Engineer: The target is a MarR family DNA-binding transcriptional regulator from Bacillota: MEYDYREAMKLENQLCFPLYAAARAVTGAYTPYLKALDLTYTQYIVLLVLWEKDGVTVGEICKKLMLDSGTLSPLLKKMKTLGYIVKQHSTDDERAVFIYLTEQGKALQEKAKDIPFKVGQCVKISPEKAKQLYSLLYELLGSNFEL

The starting design is an 87-residue minibinder: NPADDPNSPLNFAFWMMARSLARIQERERRGRSAEERERDARAAETLLSWANEMLRQLEAAGDPALAGDIEAVRELRREIEEFLRRQ

The two are predicted to dock like this:
């Protein structure tokens, strides 16, 4: 009944490593396109949320991005300083802070419009496997990482 | 079936485009405000430009083995064009 931890501890037997490496590789493919716009990846995904629906709460952004408020707060402060967003407190609920795009933040969408296509072409997996991967990743996130 | 062929040059971008179109078609079926209709029409114009670029890339290869892939992208483009005509 002796467990051979040496085999189990080999890198090739770790699920965490291909997840980490694949995530880093895919987000890294954005770098040349985002650098041309002076955006980081994390700023970009906040903008993706706001470009879909402007005037959302900090809590809604946290939920959509699966981030805690401690991570999101300094990111939003930086984006405000860069002139992409403004914050607005609710008059009905002082704890509700709404995030709105500035005109500069709205204008970035047109400049970024082809980034999803260009990065998507770098991800060399079949459309059927892309569908399966997407489904499996969100299944994993839903079962283990509910925020 | 080029969607499941490991040698097919179709990639994550094709799946993303097909998914995006399916989502705006679903919104069309449920009913939309004028603002939502205009936004979806602009999104479909972007999808059309991506489909045309993907076809340009595939056709430039001049490879008869890509005929199935080209037809898959032409079918997607045809669906995007039909959506745009209804706007």
């Amino acid at each position: 009944m002796e467990y051979d931890y040496r085999e189990a501890m080999k890198l090739e037997n770790q699920l965490c490593f291909p997840l980490y490496a694949a995530a880093r590789a895919v987000t890294g493919a954005y770098t040349p396109y985002l650098k041309a716009l002076d955006l980081t990846y994390t700023q970009y995904i906040v903008l993706l949320v706001l470009w879909e629906k402007d005037g959302v709460t900090v809590g809604e952004i946290c939920k959509k991005l699966m981030l805690d408020s401690g991570t999101l707060s300094p990111l939003l402060k930086k984006m405000k300083t860069l002139g992409y967003i403004v914050k607005q407190h609710s008059t009905d609920d002082e704890r509700a802070v709404f995030i709105y795009l500035t005109e500069q933040g709205k204008a970035l969408q047109e400049k970024a419009k082809d980034i999803p296509f260009k990065v998507g072409q770098c991800v060399k997996i079949s459309p059927e496997k892309a569908k399966q991967l997407y489904s499996l990743l969100y299944e994993l996130l839903g079962s283990n990482f509910e925020l | 079936n080029p969607a499941d062929d490991p040698n097919s040059p179709l990639n994550f971008a094709f799946w993303m485009m097909a998914r995006s179109l399916a989502r705006i078609q679903e919104r069309e079926r449920r009913g939309r405000s004028a603002e939502e209709r205009e936004r979806d029409a602009r999104a479909a114009e972007t999808l059309l430009s991506w489909a045309n670029e993907m076809l340009r890339q595939l056709e430039a290869a001049g490879d008869p083995a890509l005929a199935g892939d080209i037809e898959a992208v032409r079918e997607l483009r045809r669906e995007i064009e039909e959506f745009l005509r209804r706007q």

Where do they meet?

Analyst: Mainly along target residues Asp114 to Tyr134, two helical stretches and the loop between them. Binder helix 1 lies across this region, with Phe12 hydrogen-bonding backbone to backbone with target Val123 and Ile125. Helix 2 covers target Phe117, and the binder's opening loop reaches target Pro127 and Glu128. Any residue numbered above 100 is the target's. All structures and binding effects here are computed rather than measured, and may be mistaken.

Engineer: What do W15F and R19Q do in the first round?

Analyst: They are computed to be neutral, so the start remains the working design. In helix 1, Phe15 keeps tryptophan's contacts with target Pro127, Ala130, Lys131 and Tyr134, suggesting a smaller ring can serve. Gln19 loses the hydrogen bond to Tyr134, but binder Arg23 supplies one.

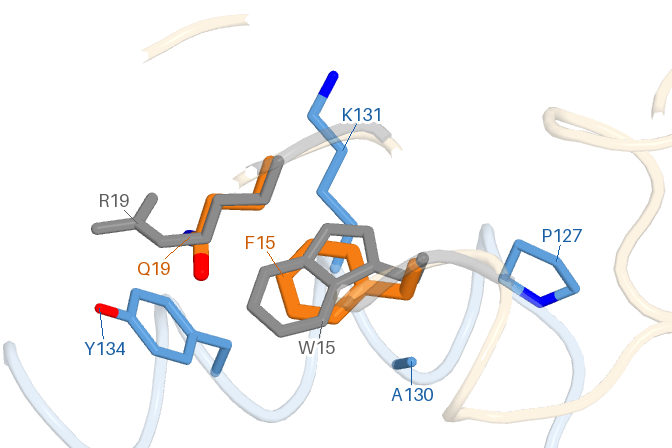
W15F and R19Q by Pro127, Ala130, Lys131 and Tyr134, with old side chains gray, new ones orange and target residues blue. Each close-up shows one of several predicted models, with close polar atoms joined by dashes; some don't hold up in repeat predictions, and the text doesn't count them.

Engineer: And L10S with R19M?

Analyst: That pair is computed to be unfavorable. Loop residue 10 trades packing against target Pro127 for a backbone bond to Ile125, and neighboring backbone bonds rearrange. Met19 touches Tyr134 without arginine's hydrogen bond. Either mutation could be responsible.

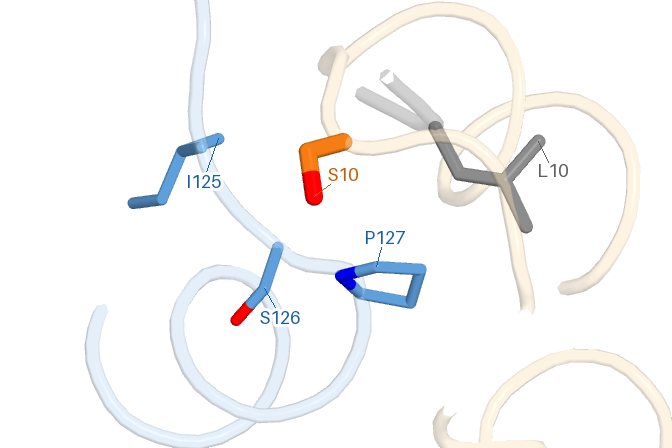
L10S near target Ile125, Ser126 and Pro127.

Engineer: How about A3G and F12Y?

Analyst: The computed effect is neutral. Gly3 gives up the loop's backbone bond to target Glu128. Tyr12 still rests against Gly120 and Val123, but loses the Ala130 contact and the backbone bond to Val123. The contacts don't explain why these losses are tolerated.

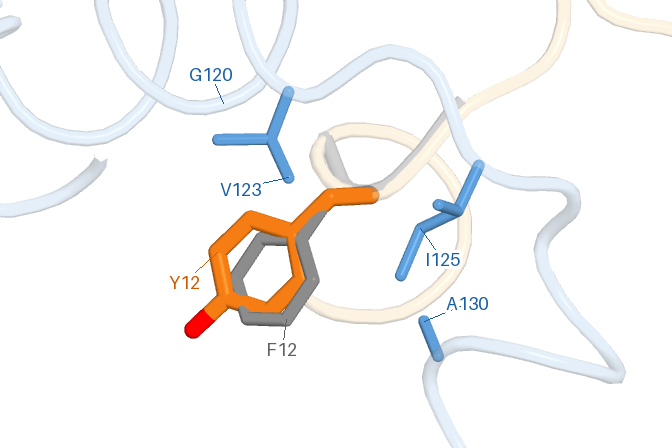
F12Y among target Gly120, Val123, Ile125 and Ala130.

Engineer: What happens with F12N and W50I?

Analyst: They are computed to be strongly unfavorable, and no reliable complex emerges. Polar asparagine probably suits Phe12's nonpolar surroundings poorly, while isoleucine in helix 2 cannot reproduce Trp50's hydrogen bond to target Asp114.

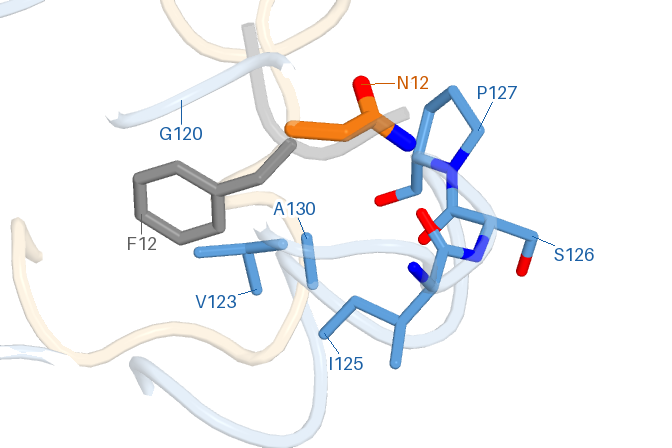
F12N, overlaid on the earlier pose, near target Gly120, Val123 and Ala130.

Engineer: W15I together with Q57M?

Analyst: This is also computed to be very unfavorable, leaving the binder's placement uncertain. The likely costs are the ring that lies between target Pro127 and Tyr134, and the hydrogen bond from Gln57 in helix 2 to Gln121.

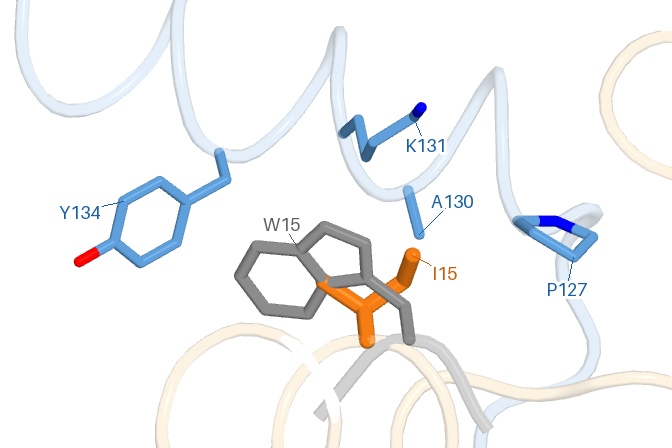
W15I with target Pro127, Ala130, Lys131 and Tyr134.

Engineer: What about W15V and W50Q?

Analyst: The computed result is sharply unfavorable, with no dependable pose to inspect. Both broad tryptophan rings go at once, plausibly stripping packing from both ends of the site.

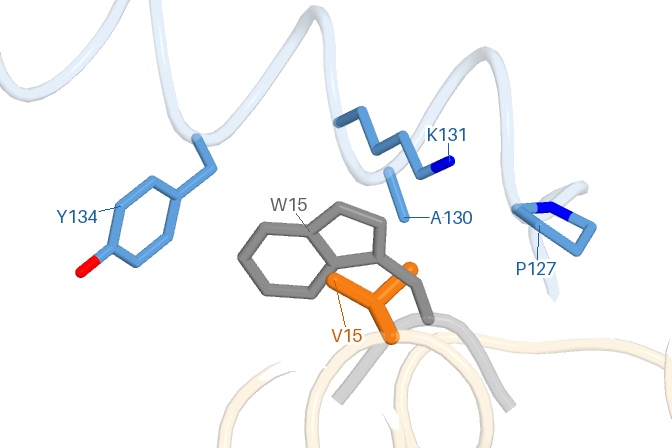
W15V beside target Pro127, Ala130, Lys131 and Tyr134.

Engineer: How do L10R and A13S fare?

Analyst: They are computed to make no real difference. Arg10 only grazes target Ile125 and Pro127. Ser13, in helix 1, stays against Phe117 and Gly120, replacing alanine's backbone bond to Gly120 with hydrogen bonds to the Phe117 and Gln121 backbone. Serine seems small enough to fit.

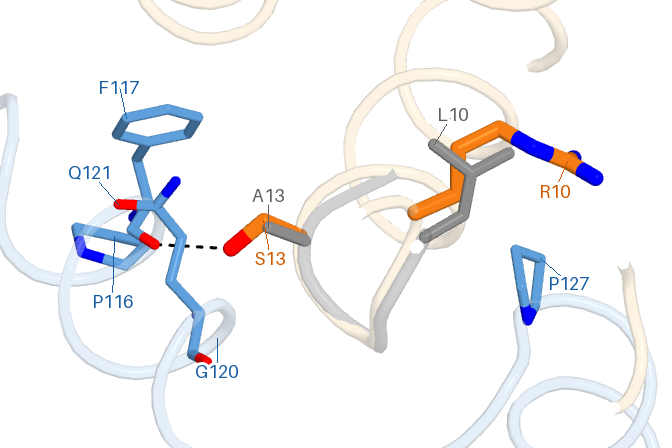
A13S and L10R near target Phe117, Gly120, Gln121 and Pro127.

Engineer: And A3N with E53T?

Analyst: Again the round is computed to be neutral. Asn3 lets go of target Glu128, while Thr53 in helix 2 touches Phe117 as glutamate does, so that contact apparently needs no charge.

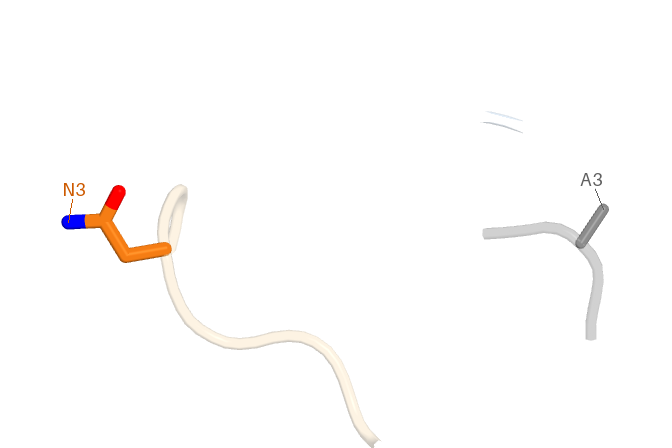
A3N, with the old binder overlaid on the new pose and no target residue close enough to draw.

Engineer: What comes of N11L and A13L?

Analyst: Together they are computed to be unfavorable. Leu11, in the loop, adds target Lys124 to its Gln121 contact, and binder Arg39 bonds to the backbone of target Glu52. However, Leu13 loses Gln121 and the bond to Gly120, and binder Phe12, Met17 and Trp50 shed contacts. Bulk at 13 may shift the helix.

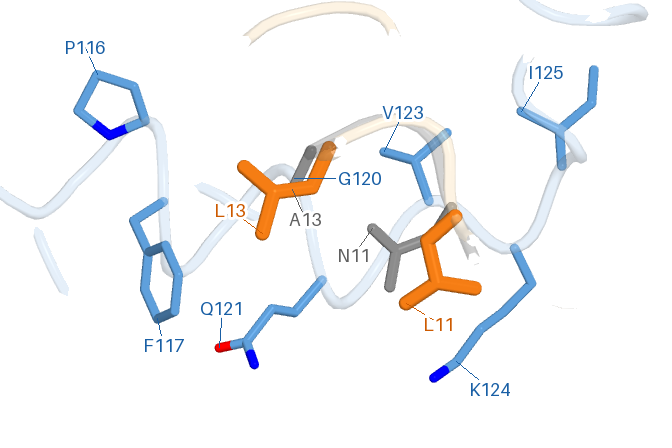
N11L and A13L by target Phe117, Gly120, Gln121 and Lys124.

Engineer: A3S and A13Y?

Analyst: This combination is computed to be highly unfavorable, and its docking is unresolved. Ala13 sits close against target Phe117, Gly120 and Gln121, where tyrosine probably lacks room, though Ser3 may contribute.

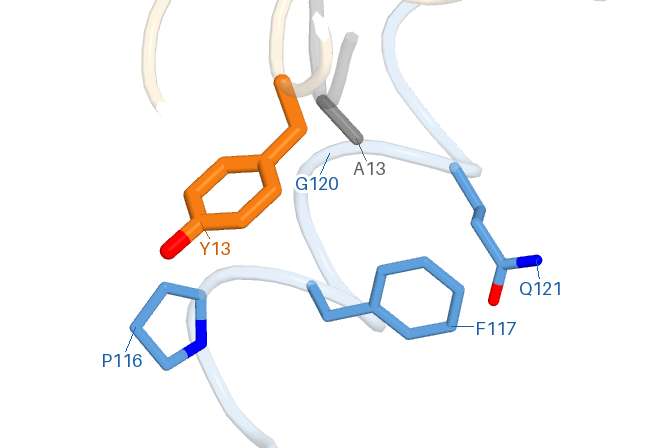
A13Y with target Pro116, Phe117, Gly120 and Gln121.

Engineer: What do A3T and W50A give?

Analyst: An unfavorable computed result. Thr3 keeps the bond to target Glu128 and adds contact with Pro127, but Ala50 retains only Phe117, losing Asp114 and Pro116. Losing tryptophan's reach and hydrogen bond seems the likelier cause.

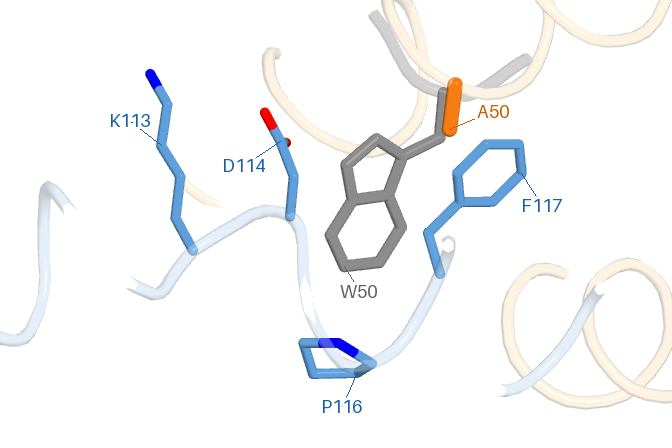
W50A opposite target Lys113, Asp114, Pro116 and Phe117.

Engineer: And W15I paired with W50M?

Analyst: They are computed to be strongly unfavorable, without a trustworthy bound arrangement. Both replacements are nonpolar, which suggests that hydrophobicity alone cannot stand in for the two flat rings.

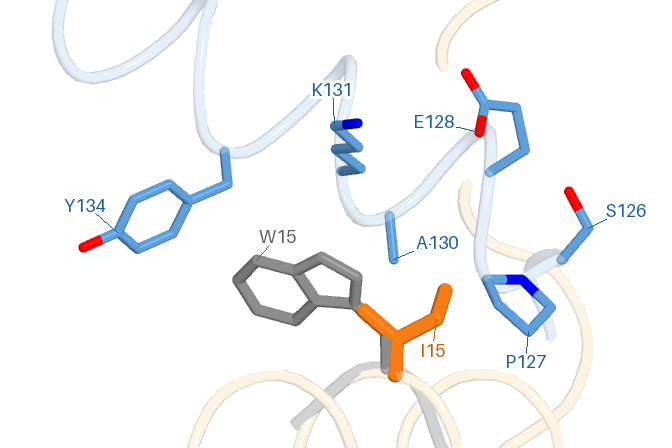
W15I, overlaid on the earlier pose, near target Pro127, Ala130, Lys131 and Tyr134.

Engineer: How about F12L and E79Q?

Analyst: These are computed to be favorable, and both enter the working design. Leu12 keeps target Gly120 and Val123, packs against Ile125 instead of Ala130, and swaps the backbone bond to Ile125 for one to Gly120. Its branched shape may fit the target loop better. Residue 79, in helix 3, has no lasting target contact before or after, but an indirect effect is possible.

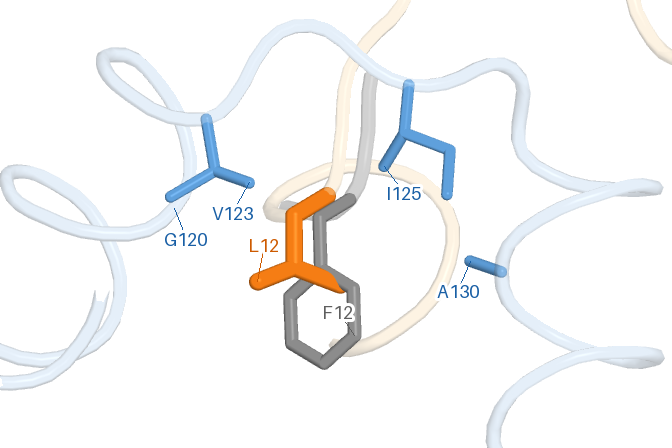
F12L among target Gly120, Val123, Ile125 and Ala130.

Engineer: What happens with R19H and T46L?

Analyst: The pair is computed to be favorable and is carried forward. His19 lies against target Tyr134 without arginine's hydrogen bond, and binder Met17 loses Phe117. Leu46 reaches from helix 2 to Lys113, whereas threonine has no stable contact. Packing along lysine's hydrocarbon stem may help, though neither mutation is tested alone.

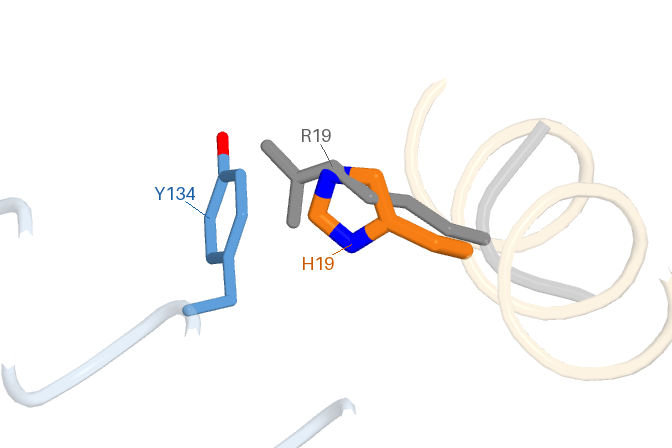
R19H beside target Tyr134.

Engineer: N11R and L46K?

Analyst: The computed effect is very unfavorable, with no clear binding mode. Lys46 would put positive charge beside target Lys113, and Arg11 adds more where asparagine meets Gln121. Repulsion is a plausible explanation.

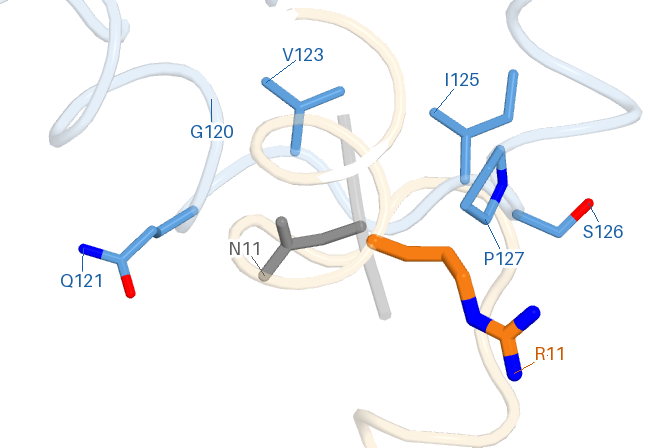
N11R, overlaid on the earlier pose, near target Gly120, Gln121 and Val123.

Engineer: What about L10F with E53Y?

Analyst: They are computed to be markedly unfavorable, and the binder cannot be placed reliably. The new rings might crowd the spots where Leu10 meets target Pro127 and Glu53 meets Phe117.

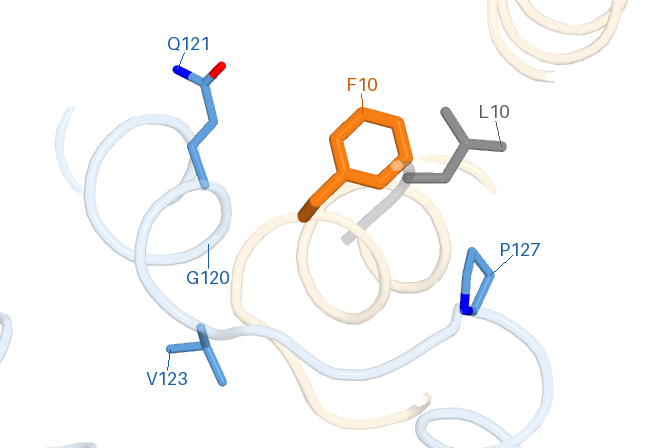
L10F, overlaid on the earlier pose, near target Gln121, Val123 and Pro127.

Engineer: How do A3G and A13M fare?

Analyst: This round is computed to be strongly unfavorable. Gly3 exchanges target Pro127 and Glu128 for a hydrogen bond to Ser126, and binder Asp4 loses Glu128. Yet Met13 keeps alanine's contacts, and Leu12 and His19 gain hydrogen bonds, so contacts explain the size poorly. Since A3G is tolerated alongside F12Y, crowding at 13 is the likelier cause.

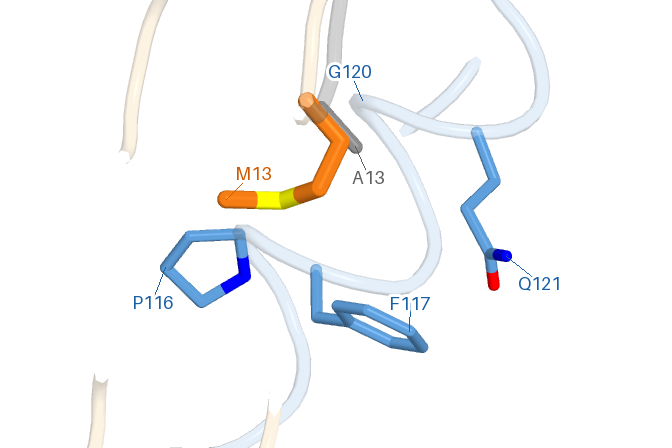
A13M with target Pro116, Phe117, Gly120 and Gln121.

Engineer: And A3E with D4S?

Analyst: They are computed to be favorable and join the working design. Glu3 keeps the target Pro127 contact and the backbone bond to Glu128, and Ser4 touches Glu128 as aspartate does. These unchanged contacts offer no explanation, though moving the negative charge off position 4 might ease repulsion from Glu128.

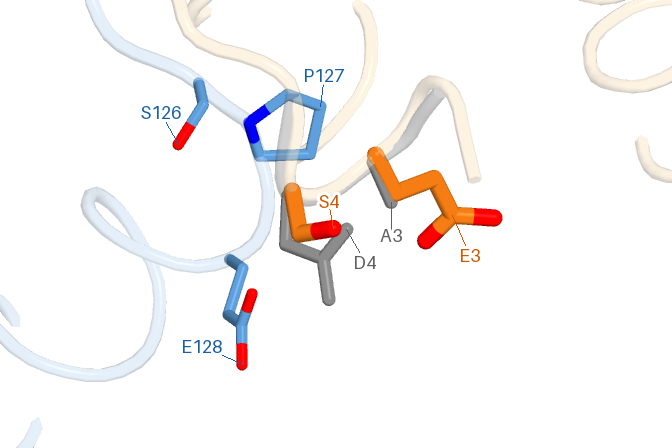
A3E and D4S near target Ser126, Pro127 and Glu128.

Engineer: What do W50Y and E53V do?

Analyst: They are computed to be unfavorable. Tyr50 still hydrogen-bonds to target Asp114 and adds a bond to the Lys113 backbone, while Val53 keeps Phe117 and Met17 regains it. But position 50 loses Pro116 and Leu46 loses Lys113, and that packing may outweigh the gains.

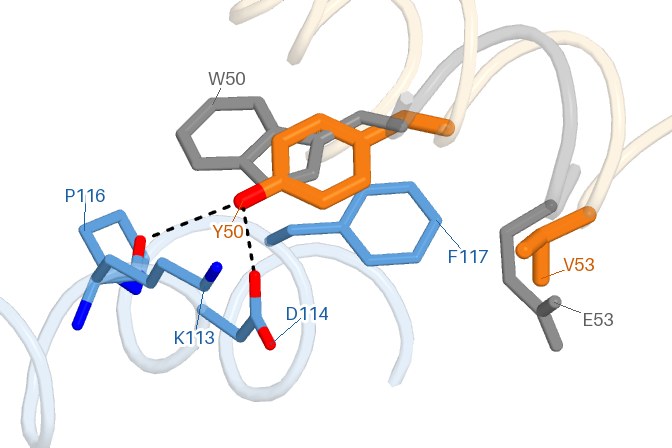
W50Y and E53V opposite target Lys113, Asp114, Pro116 and Phe117.

Engineer: Which design is best overall?

Analyst: The one carrying A3E, D4S, F12L, R19H, T46L and E79Q. It is computed to be far more favorable than the start, with a confidently modelled interface: NPESDPNSPLNLAFWMMAHSLARIQERERRGRSAEERERDARAAELLLSWANEMLRQLEAAGDPALAGDIEAVRELRRQIEEFLRRQ

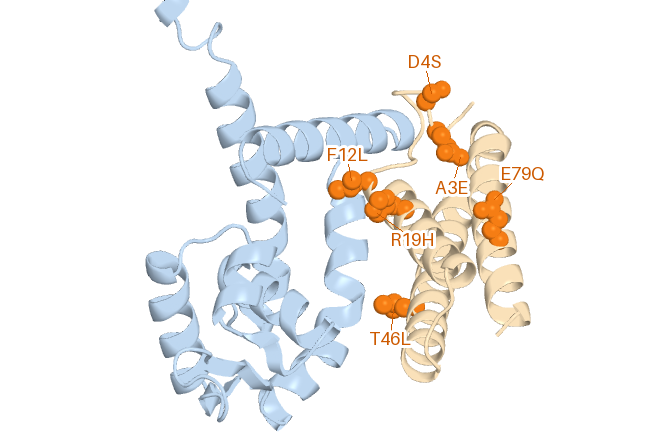
The final complex, with the target pale blue, the binder pale orange and side chains that differ from the start as orange spheres.

Engineer: So what does this target want from a binder?

Analyst: The predictions favor close packing around backbone hydrogen bonds to target Gly120 and Val123, with leucine at binder position 12 and a small residue, alanine or serine, at 13. On either side they favor an aromatic ring at 15, between target Pro127 and Tyr134, and tryptophan at 50, covering Pro116 and Phe117 while bonding to Asp114. At the edges, they prefer His19 with Leu46, and Glu3 with Ser4.

They disfavor bulk at 13, nonaromatic replacements at 15 or 50, positive charges at 11 and 46 together, and rings at 10 and 53 together. Because the mutations come in pairs, each single-position preference remains an inference.